Substitutions in an antibody Fv against an HTH domain-containing protein

The target, an HTH domain-containing protein from Eubacteriales: MIITEILKHGRENATRADELAAKLETTPRGLRSQIMRARDAGEIILYAPGGYGGYFLPSDDPEIAQKEMSAFYHVQAARCKHGLKAIAPVARKLGIPLGQLDFESEETL

The starting Fv, numbered sequentially along each chain: VH: QITLKESGPTLVKPTQTLTLTCTVSGFSLASSIIIWIRQPPGKALEWLGVIWPDGSTNYNAAFMSRLTITKDNSKNQVVLTMNNMDPVDTATYYCARLDRPQNFFAYWGQGTLVTVSS VL: DIQMTQSPSSLSASVGDRVTITCKASQDVVNVLAWYQQKPGKAPKLLIYDAFLRETGVPDRFSGSGYGTDFTFTISSLQPEDIATYFCQQDYEEPATFGQGTKLEIK

Computed backbone of the complex, before any changes:
Amino acid sequence: MIITEILKHGRENATRADELAAKLETTPRGLRSQIMRARDAGEIILYAPGGYGGYFLPSDDPEIAQKEMSAFYHVQAARCKHGLKAIAPVARKLGIPLGQLDFESEETL
Amino acid sequence: QITLKESGPTLVKPTQTLTLTCTVSGFSLASSIIIWIRQPPGKALEWLGVIWPDGSTNYNAAFMSRLTITKDNSKNQVVLTMNNMDPVDTATYYCARLDRPQNFFAYWGQGTLVTVSS
Amino acid sequence: DIQMTQSPSSLSASVGDRVTITCKASQDVVNVLAWYQQKPGKAPKLLIYDAFLRETGVPDRFSGSGYGTDFTFTISSLQPEDIATYFCQQDYEEPATFGQGTKLEIK
């Protein structure tokens, strides 16, 4: 099965991770792997956190899709920034310039 | 036009059962998620419970022993029943719809104040 | 349950001032946080969802920011009609929980 053929458009139609894994007949780890491969292939697969959330494709309405993608980007960008901050002490010990790790750029999302 | 309106008694004696009805219009109750929320005077809002399109429910653990939410899609009504009322249950009670795609509450009823006193 | 701690509890400001209200979650709620405006005797009005997105029809002077546990709500230039109580809400996990509110008054 192809994950983008199962996923629905719009945040209101999000499929929970456990339901999606069941539909794909896979494990939680296998689901994450399939999502990663689809995203590597250029598919835009969004995720909304929380109890009403899950995986979905962008809405067919361009204005709503922009908001959906902005929310996803905001969360993922924050996680990337946090990850870079976590390695900063190690980078300093290794002599890697702080400019290459630029933890303070893009503070607003 | 989307509306929700709470109705029921405004005064209840301690130990009595409160029954409130949320009447909706302008949308399909059968496909909607409805939440009950209350606000004690001067205090924060408290989430009471939710009823899903299929009729399944989930309740705040603090109230679940005495709380029931039901609905009748044909009447456009969601009903809150709360047993064994106490003066601390005095609050404004709201019904609200979970709004998609934002998954928060954009449409609320006007609220109804329920006073519990002897 | 996730506790939402809001500060300040009350705030007095002049028309045209920048107003900032903060909300702190006891656990990571990612971006699943909303801001509401509530005027006396009225139901809450949703202003901001997903920490930073404005609900339709909400003026640009209202904004939100934050991620994880620390969130900020800002009114860039206070208007007379903005007198209200403002509160945050998480819906990352049930039960949804709310801040105690910040009462905003005009000097």
């Amino acid at each position: 099965m192809i994950i983008t053929e199962i996923l629905k458009h719009g945040r209101e139609n999000a499929t929970r991770a456990d339901e999606l894994a069941a539909k794909l007949e896979t494990t939680p780890r296998g689901l994450r792997s399939q999502i990663m491969r689809a995203r590597d292939a250029g598919e835009i697969i969004l995720y909304a956190p929380g109890g009403y959330g899950g995986y979905f494709l962008p809405s067919d309405d361009p204005e709503i899709a922009q908001k959906e993608m902005s929310a996803f980007y905001h969360v993922q960008a924050a996680r990337c920034k946090h990850g870079l901050k976590a390695i900063a002490p190690v980078a300093r010990k290794l002599g890697i310039p702080l400019g290459q790790l630029d933890f303070e750029s893009e503070e607003t999302l | 036009q989307i509306t929700l309106k709470e109705s029921g008694p405004t005064l209840v004696k301690p130990t009595q059962t409160l029954t409130l009805t949320c009447t909706v219009s302008g949308f399909s109750l059968a496909s909607s998620i409805i939440i009950w929320i209350r606000q004690p005077p001067g205090k924060a809002l408290e989430w009471l419970g939710v009823i899903w399109p299929d009729g399944s429910t989930n309740y705040n653990a603090a109230f679940m022993s005495r709380l029931t939410i039901t609905k009748d899609n044909s009447k456009n009504q969601v009903v809150l029943t709360m047993n064994n009322m106490d003066p601390v249950d005095t609050a404004t009670y709201y019904c609200a719809r979970l709004d998609r795609p934002q998954n928060f509450f954009a449409y609320w009823g006007q609220g109804t104040l329920v006073t519990v006193s002897s | 349950d996730i506790q939402m701690t809001q500060s300040p509890s009350s705030l007095s400001a002049s028309v045209g001032d920048r107003v900032t209200i903060t909300c702190k979650a006891s656990q990571d709620v990612v971006n699943v946080l909303a801001w509401y405006q509530q005027k006396p005797g009225k139901a809450p009005k949703l202003l901001i969802y997903d920490a930073f997105l404005r609900e339709t029809g909400v003026p640009d002077r209202f904004s939100g920011s934050g991620y994880g546990t620390d969130f900020t709500f800002t009114i860039s230039s206070l208007q007379p009609e903005d007198i209200a109580t403002y509160f945050c809400q998480q819906d990352y996990e049930e039960p949804a929980t709310f801040g105690q509110g910040t009462k905003l008054e005009i000097k």

All structures and outcomes here were computed from models of the interface, and none was measured.

1. With light Y92R, the complex was predicted to form about as readily as before. In CDR-L3, Tyr92 had rested against target Gly50 and shared a backbone hydrogen bond with target Gly51, whereas arginine only grazed that loop. The position appeared tolerant, but the starting sequence remained the working design.

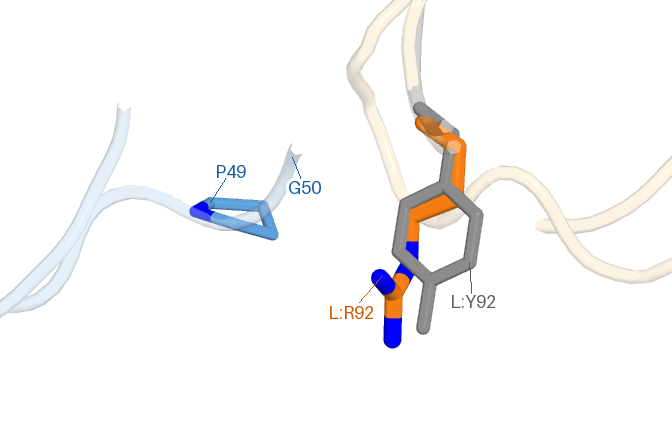
Light Y92R beside target Pro49 and Gly50, with the old side chain in gray, the new one in orange and the target's residues in blue. These views use one predicted model apiece and draw its polar contacts as dashes; the text goes by what most predictions agree on, which may be fewer bonds.

2. As a result of heavy L98N and light N31E, a great deal of predicted affinity was lost. Heavy Leu98 in CDR-H3 had packed against target Tyr52, and light Asn31 in CDR-L1 against target Val75. The mutant could not be placed reliably on the target, so its contacts offered no explanation, and it was dropped.

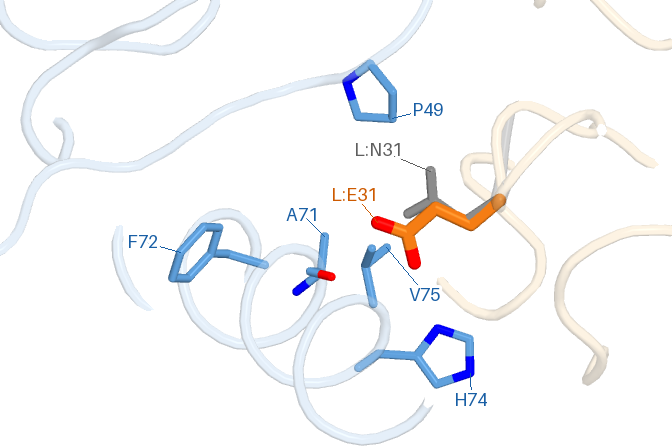
Light N31E, overlaid on the earlier design's pose, near target Pro49, Ala71, His74 and Val75.

3. For light D91N, the predicted binding outlook was positive. Both side chains at this CDR-L3 position lay against target Tyr52, but in the mutant light Glu94 also hydrogen-bonded to that tyrosine. A neutral amide is probably easier to bury beside an aromatic ring than a carboxylate of similar size. This mutant became the working design.

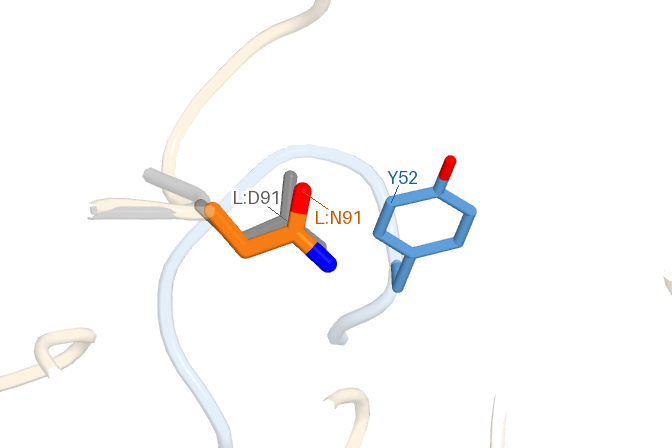
Light D91N next to target Tyr52.

4. Per the model, heavy L98Y with heavy R100K probably left recognition of the target intact. Heavy Tyr98 still met target Tyr52. Heavy Lys100 stayed against target Glu12 but lacked the arginine's hydrogen bond to the target Tyr52 backbone. Light Asp50 picked up target Ala71, while heavy Gln102 and Asn103 let go of target Arg11 and Tyr52, respectively. With no net benefit, neither substitution was kept.

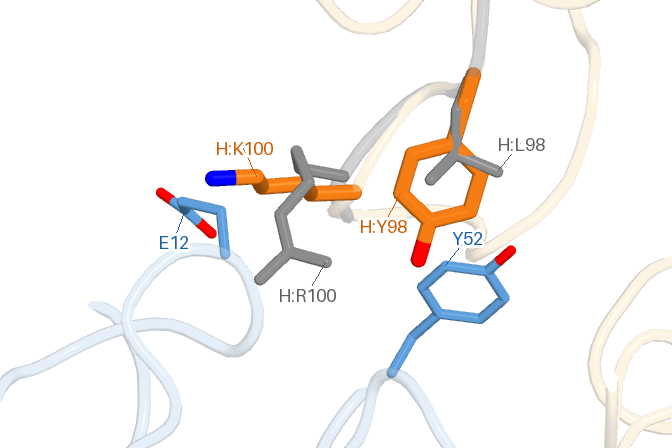
Heavy L98Y and R100K with target Glu12 and Tyr52.

5. Versus the working design, heavy P101R with heavy N103I was predicted to bind better. Heavy Pro101 had offered a backbone hydrogen bond to target Arg11; arginine instead formed a salt bridge with target Glu12 and reached target Ile64. Heavy Ile103 packed against target Tyr52, as asparagine had. The new charge pair may have helped outweigh the backbone bonds to target Arg11 lost from heavy positions 101 and 102, though neither substitution was tested alone. Both were carried forward.

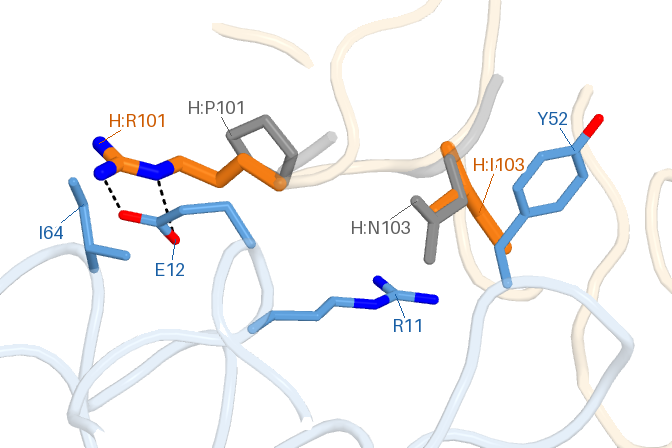
Heavy P101R and N103I among target Arg11, Glu12, Tyr52 and Ile64.

6. Given heavy R101Y and light D50M, the complex was expected to form far less readily. The salt bridges from heavy Arg101 to target Glu12 and from light Asp50, in CDR-L2, to target Arg11 disappeared. The pose shifted, putting the tyrosine against target Lys67, Ser70 and Ala71 and the methionine against target Ala71 and Val75, while heavy Ile103 left target Tyr52. The new helix contacts apparently could not replace the old anchors, and the mutant was discarded.

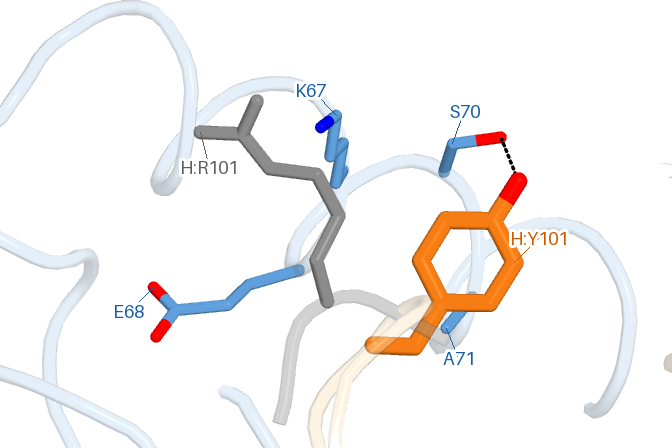
Heavy R101Y, with the old binder overlaid on the new pose, near target Lys67, Glu68, Ser70 and Ala71.

7. Light N31Q and light F52L together lowered predicted affinity. Light Gln31 kept target Val75 and added a hydrogen bond to the target Ala71 backbone, and the light Gly66 backbone gained one to target His74. However, light Phe52 in CDR-L2 had covered target Ser70, Ala71 and His74, and leucine reached only the histidine. Losing the ring's broad contact with the helix may have outweighed the added bonds. The working design stood.

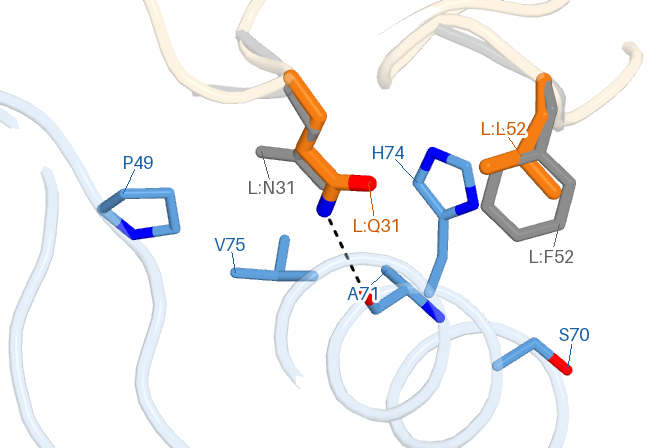
Light N31Q and F52L alongside target Ser70, Ala71, His74 and Val75.

8. The computed outlook for light D50E with light Y92T was negative. Light Glu50 preserved the salt bridge to target Arg11. Light Thr92 kept the backbone bond to target Gly51 but gave up the tyrosine's packing against target Pro49 and Gly50. Since arginine had been tolerated at light position 92, the missing ring seemed an incomplete explanation; the longer acid or the branched threonine may have fitted poorly. Neither was retained.

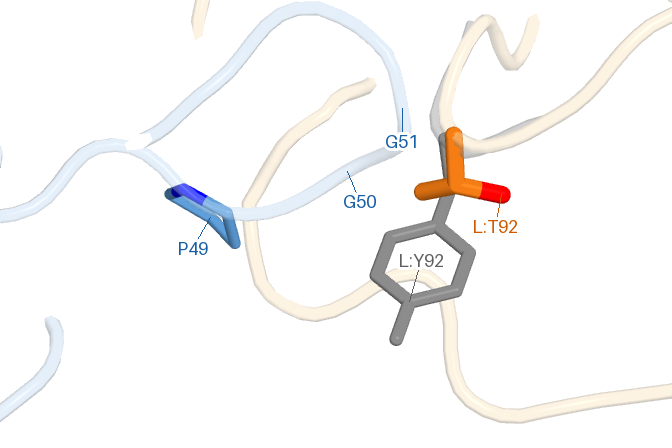
Light Y92T beside target Pro49, Gly50 and Gly51.

9. According to the model, light V32I with light D50M probably impaired recognition severely. In CDR-L1, isoleucine sat against target Pro49 just as valine had. Methionine still touched target Arg11 but could not pair with its charge, and light Leu53 lost target Lys67. As in mutant 6, the missing salt bridge was a plausible cause, although D50M again had a partner substitution. The pair was set aside.

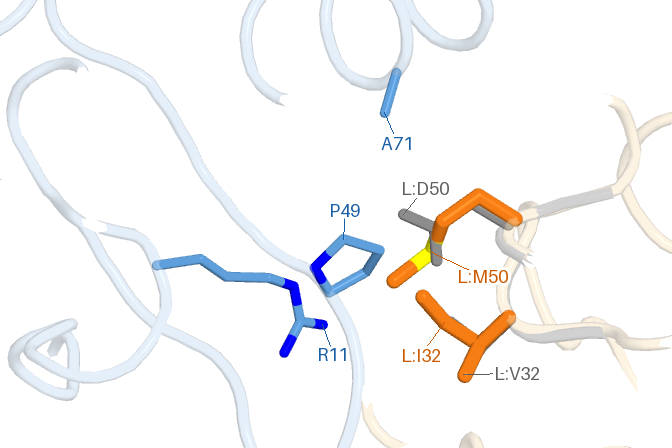
Light D50M and V32I with target Arg11, Pro49 and Ala71.

10. Compared with the working design, light F52D with light T56R was modelled as binding far worse. Light Asp52 made no lasting contact where phenylalanine had covered the target helix, and light Arg56 made none where threonine had brushed target Lys67. Packing of heavy Arg101 on target Glu12 and light Leu53 on target Lys67 also went. A short, charged side chain was probably a poor replacement for the ring, and the mutant went no further.

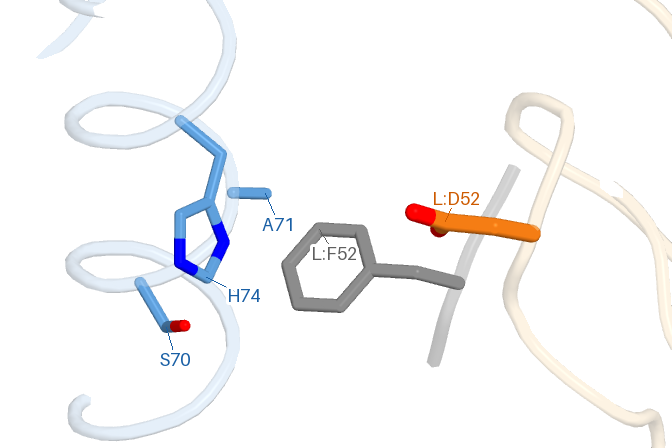
Light F52D facing target Ser70, Ala71 and His74.

11. With heavy R101P and heavy I103E, the complex was predicted to form much less readily. Proline regained its backbone bond to target Arg11 but surrendered target Glu12 and Ile64. Heavy Glu103 remained against target Tyr52, while light Tyr92 and Glu94 lost packing on target Pro49 and Tyr52, respectively. Removing a positive charge near target Glu12 and placing an acid by the tyrosine could both have hurt. The working design was unchanged.

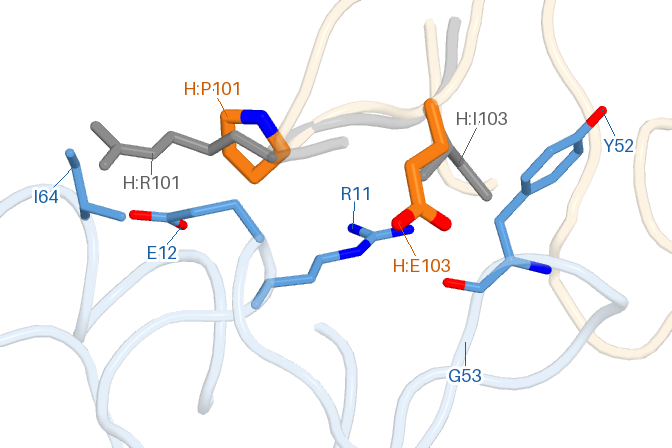
Heavy R101P and I103E among target Arg11, Glu12, Tyr52 and Ile64.

12. As a result of heavy I33W and heavy I103Q, predicted affinity was gained. Heavy Ile33 in CDR-H1 had made no consistent contact, whereas the larger tryptophan reached target Tyr52. Heavy Gln103 kept the isoleucine's packing on that tyrosine, hydrogen-bonded to its backbone, and both touched and hydrogen-bonded to target Arg11. Light Tyr92 slipped off target Pro49. The added ring, the amide's bonds or both may have supplied the gain, and both substitutions entered the working design.

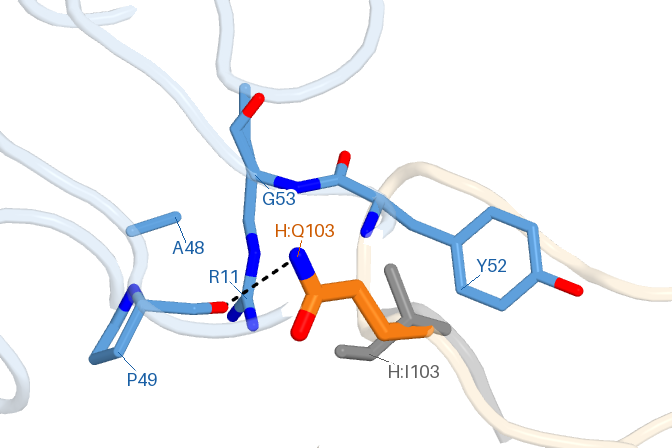
Heavy I103Q near target Arg11, Ala48, Pro49, Tyr52 and Gly53.

13. For light N31V with light L53Y, the predicted binding outlook was strongly negative. Light Val31 met target Val75 as asparagine had, while light Tyr53 lay on target Ala71 instead of the leucine's partner, target Lys67. Light Tyr67 gained packing on target Arg79, but light Val30, Asp50 and Phe52 lost target Val75, Ala71 and Ser70, respectively. The bulkier tyrosine may have disturbed its neighbours' fit along the helix. Both substitutions were dropped.

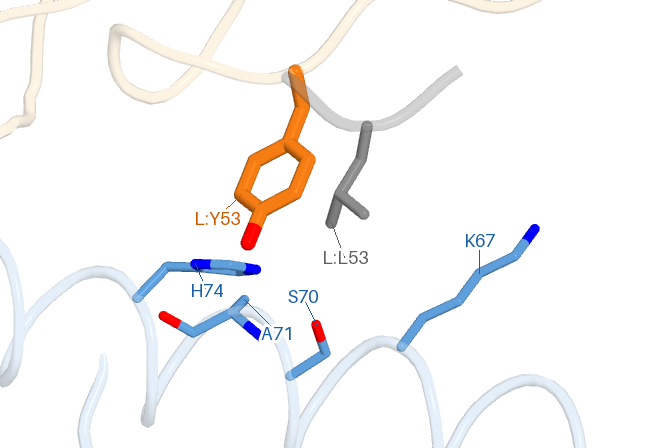
Light L53Y beside target Lys67, Ser70, Ala71 and His74.

14. Per the model, heavy R100N with heavy R101N probably weakened recognition a great deal. Heavy Asn100 still touched target Glu12, as arginine had, but heavy Asn101 lost the salt bridge and only skimmed target Arg11, Glu12 and Ile64. Short, neutral side chains seemed to lack the reach and charge suited to this acidic spot, so both arginines stayed.

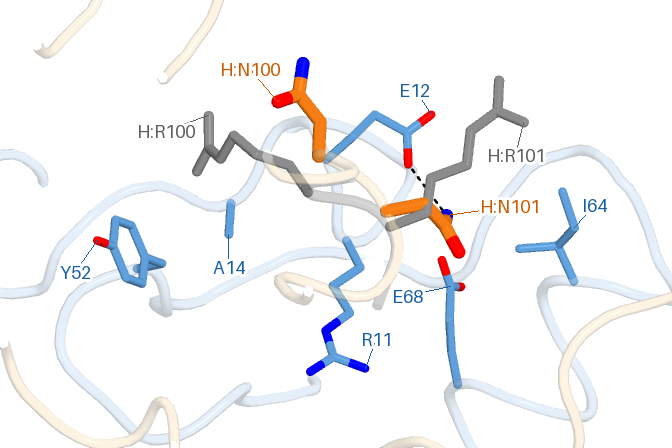
Heavy R100N and R101N near target Arg11, Glu12, Tyr52 and Ile64.

15. Versus the working design, light V32S was expected to bind worse. Valine had packed against target Pro49, which serine hardly reached, and renewed contact between light Tyr92 and that proline did not make up the difference. This lone substitution suggested that the proline ring favors a nonpolar partner, and valine was kept.

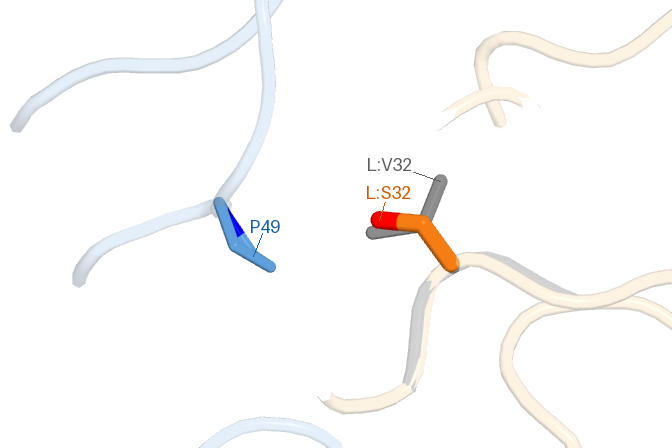
Light V32S next to target Pro49.

16. After heavy R101K and light Y92F, the complex was computed to form about as readily. Light Phe92 reproduced the tyrosine's contacts with target Gly50 and Gly51, so the hydroxyl looked dispensable. Heavy Lys101 stayed against target Glu12 without the arginine's salt bridge, suggesting that a long, positive side chain nearby might suffice. The working design was left as it was.

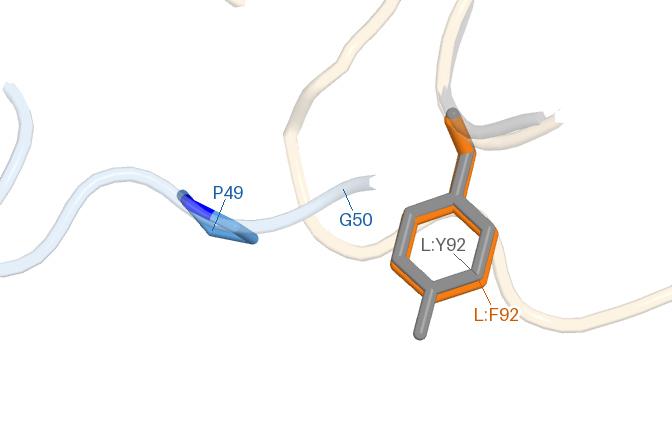
Light Y92F beside target Pro49 and Gly50.

17. Light D50W and light F52I brought a loss of predicted affinity. Tryptophan spread over target Arg11, Glu68 and Ala71 but gave up the aspartate's salt bridge. Isoleucine, like leucine earlier, retained only target His74 from the phenylalanine's footprint. Light Tyr92 regained target Pro49, while light Tyr67 lost target Val75. Extra bulk apparently did not compensate for the lost charge pair and helix coverage, and neither substitution was kept.

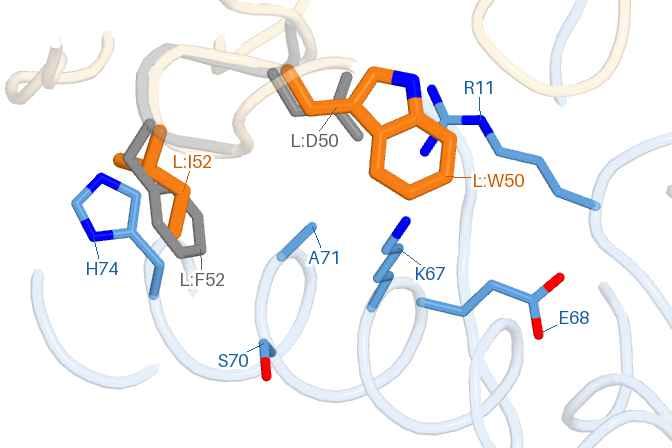
Light D50W and F52I with target Arg11, Glu68, Ser70, Ala71 and His74.

The best design overall was mutant 12, which differed from the start by heavy I33W, P101R and N103Q and light D91N. It was predicted to bind far better than the starting Fv, with moderate confidence in its modelled interface.

Its sequence: VH: QITLKESGPTLVKPTQTLTLTCTVSGFSLASSWIIWIRQPPGKALEWLGVIWPDGSTNYNAAFMSRLTITKDNSKNQVVLTMNNMDPVDTATYYCARLDRRQQFFAYWGQGTLVTVSS VL: DIQMTQSPSSLSASVGDRVTITCKASQDVVNVLAWYQQKPGKAPKLLIYDAFLRETGVPDRFSGSGYGTDFTFTISSLQPEDIATYFCQQNYEEPATFGQGTKLEIK

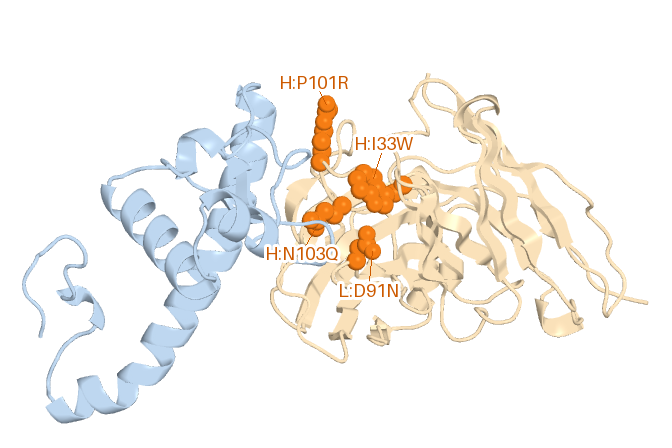
The whole final complex, with the target in pale blue, the binder in pale orange and the side chains that differ from the start as orange spheres.

The predictions favored surrounding target Tyr52 with aromatic, aliphatic and neutral amide side chains: heavy Trp33, Trp52, Leu98 and Gln103, and light Asn91, with a hydrogen bond from light Glu94. At the target's Arg11 and Glu12 loop, they favored complementary charges, namely aspartate at light position 50 and long, basic residues at heavy positions 100 and 101. Heavy Gln103 linked this loop to the tyrosine site.

Along the target helix, the preferred design laid light Phe52 across target Ser70, Ala71 and His74, supported by light Val30, Asn31, Leu53 and framework Tyr67. Light Val32 supplied a nonpolar partner for target Pro49. Light position 92 was more forgiving, accepting tyrosine, phenylalanine or arginine.

Single substitutions argued against aspartate at light position 91 and serine at light position 32. Less directly, because these came in pairs, the predictions disfavored replacing light Asp50, removing the ring at light position 52, enlarging light Leu53, putting an acid at heavy position 103 and stripping positive charge from CDR-H3.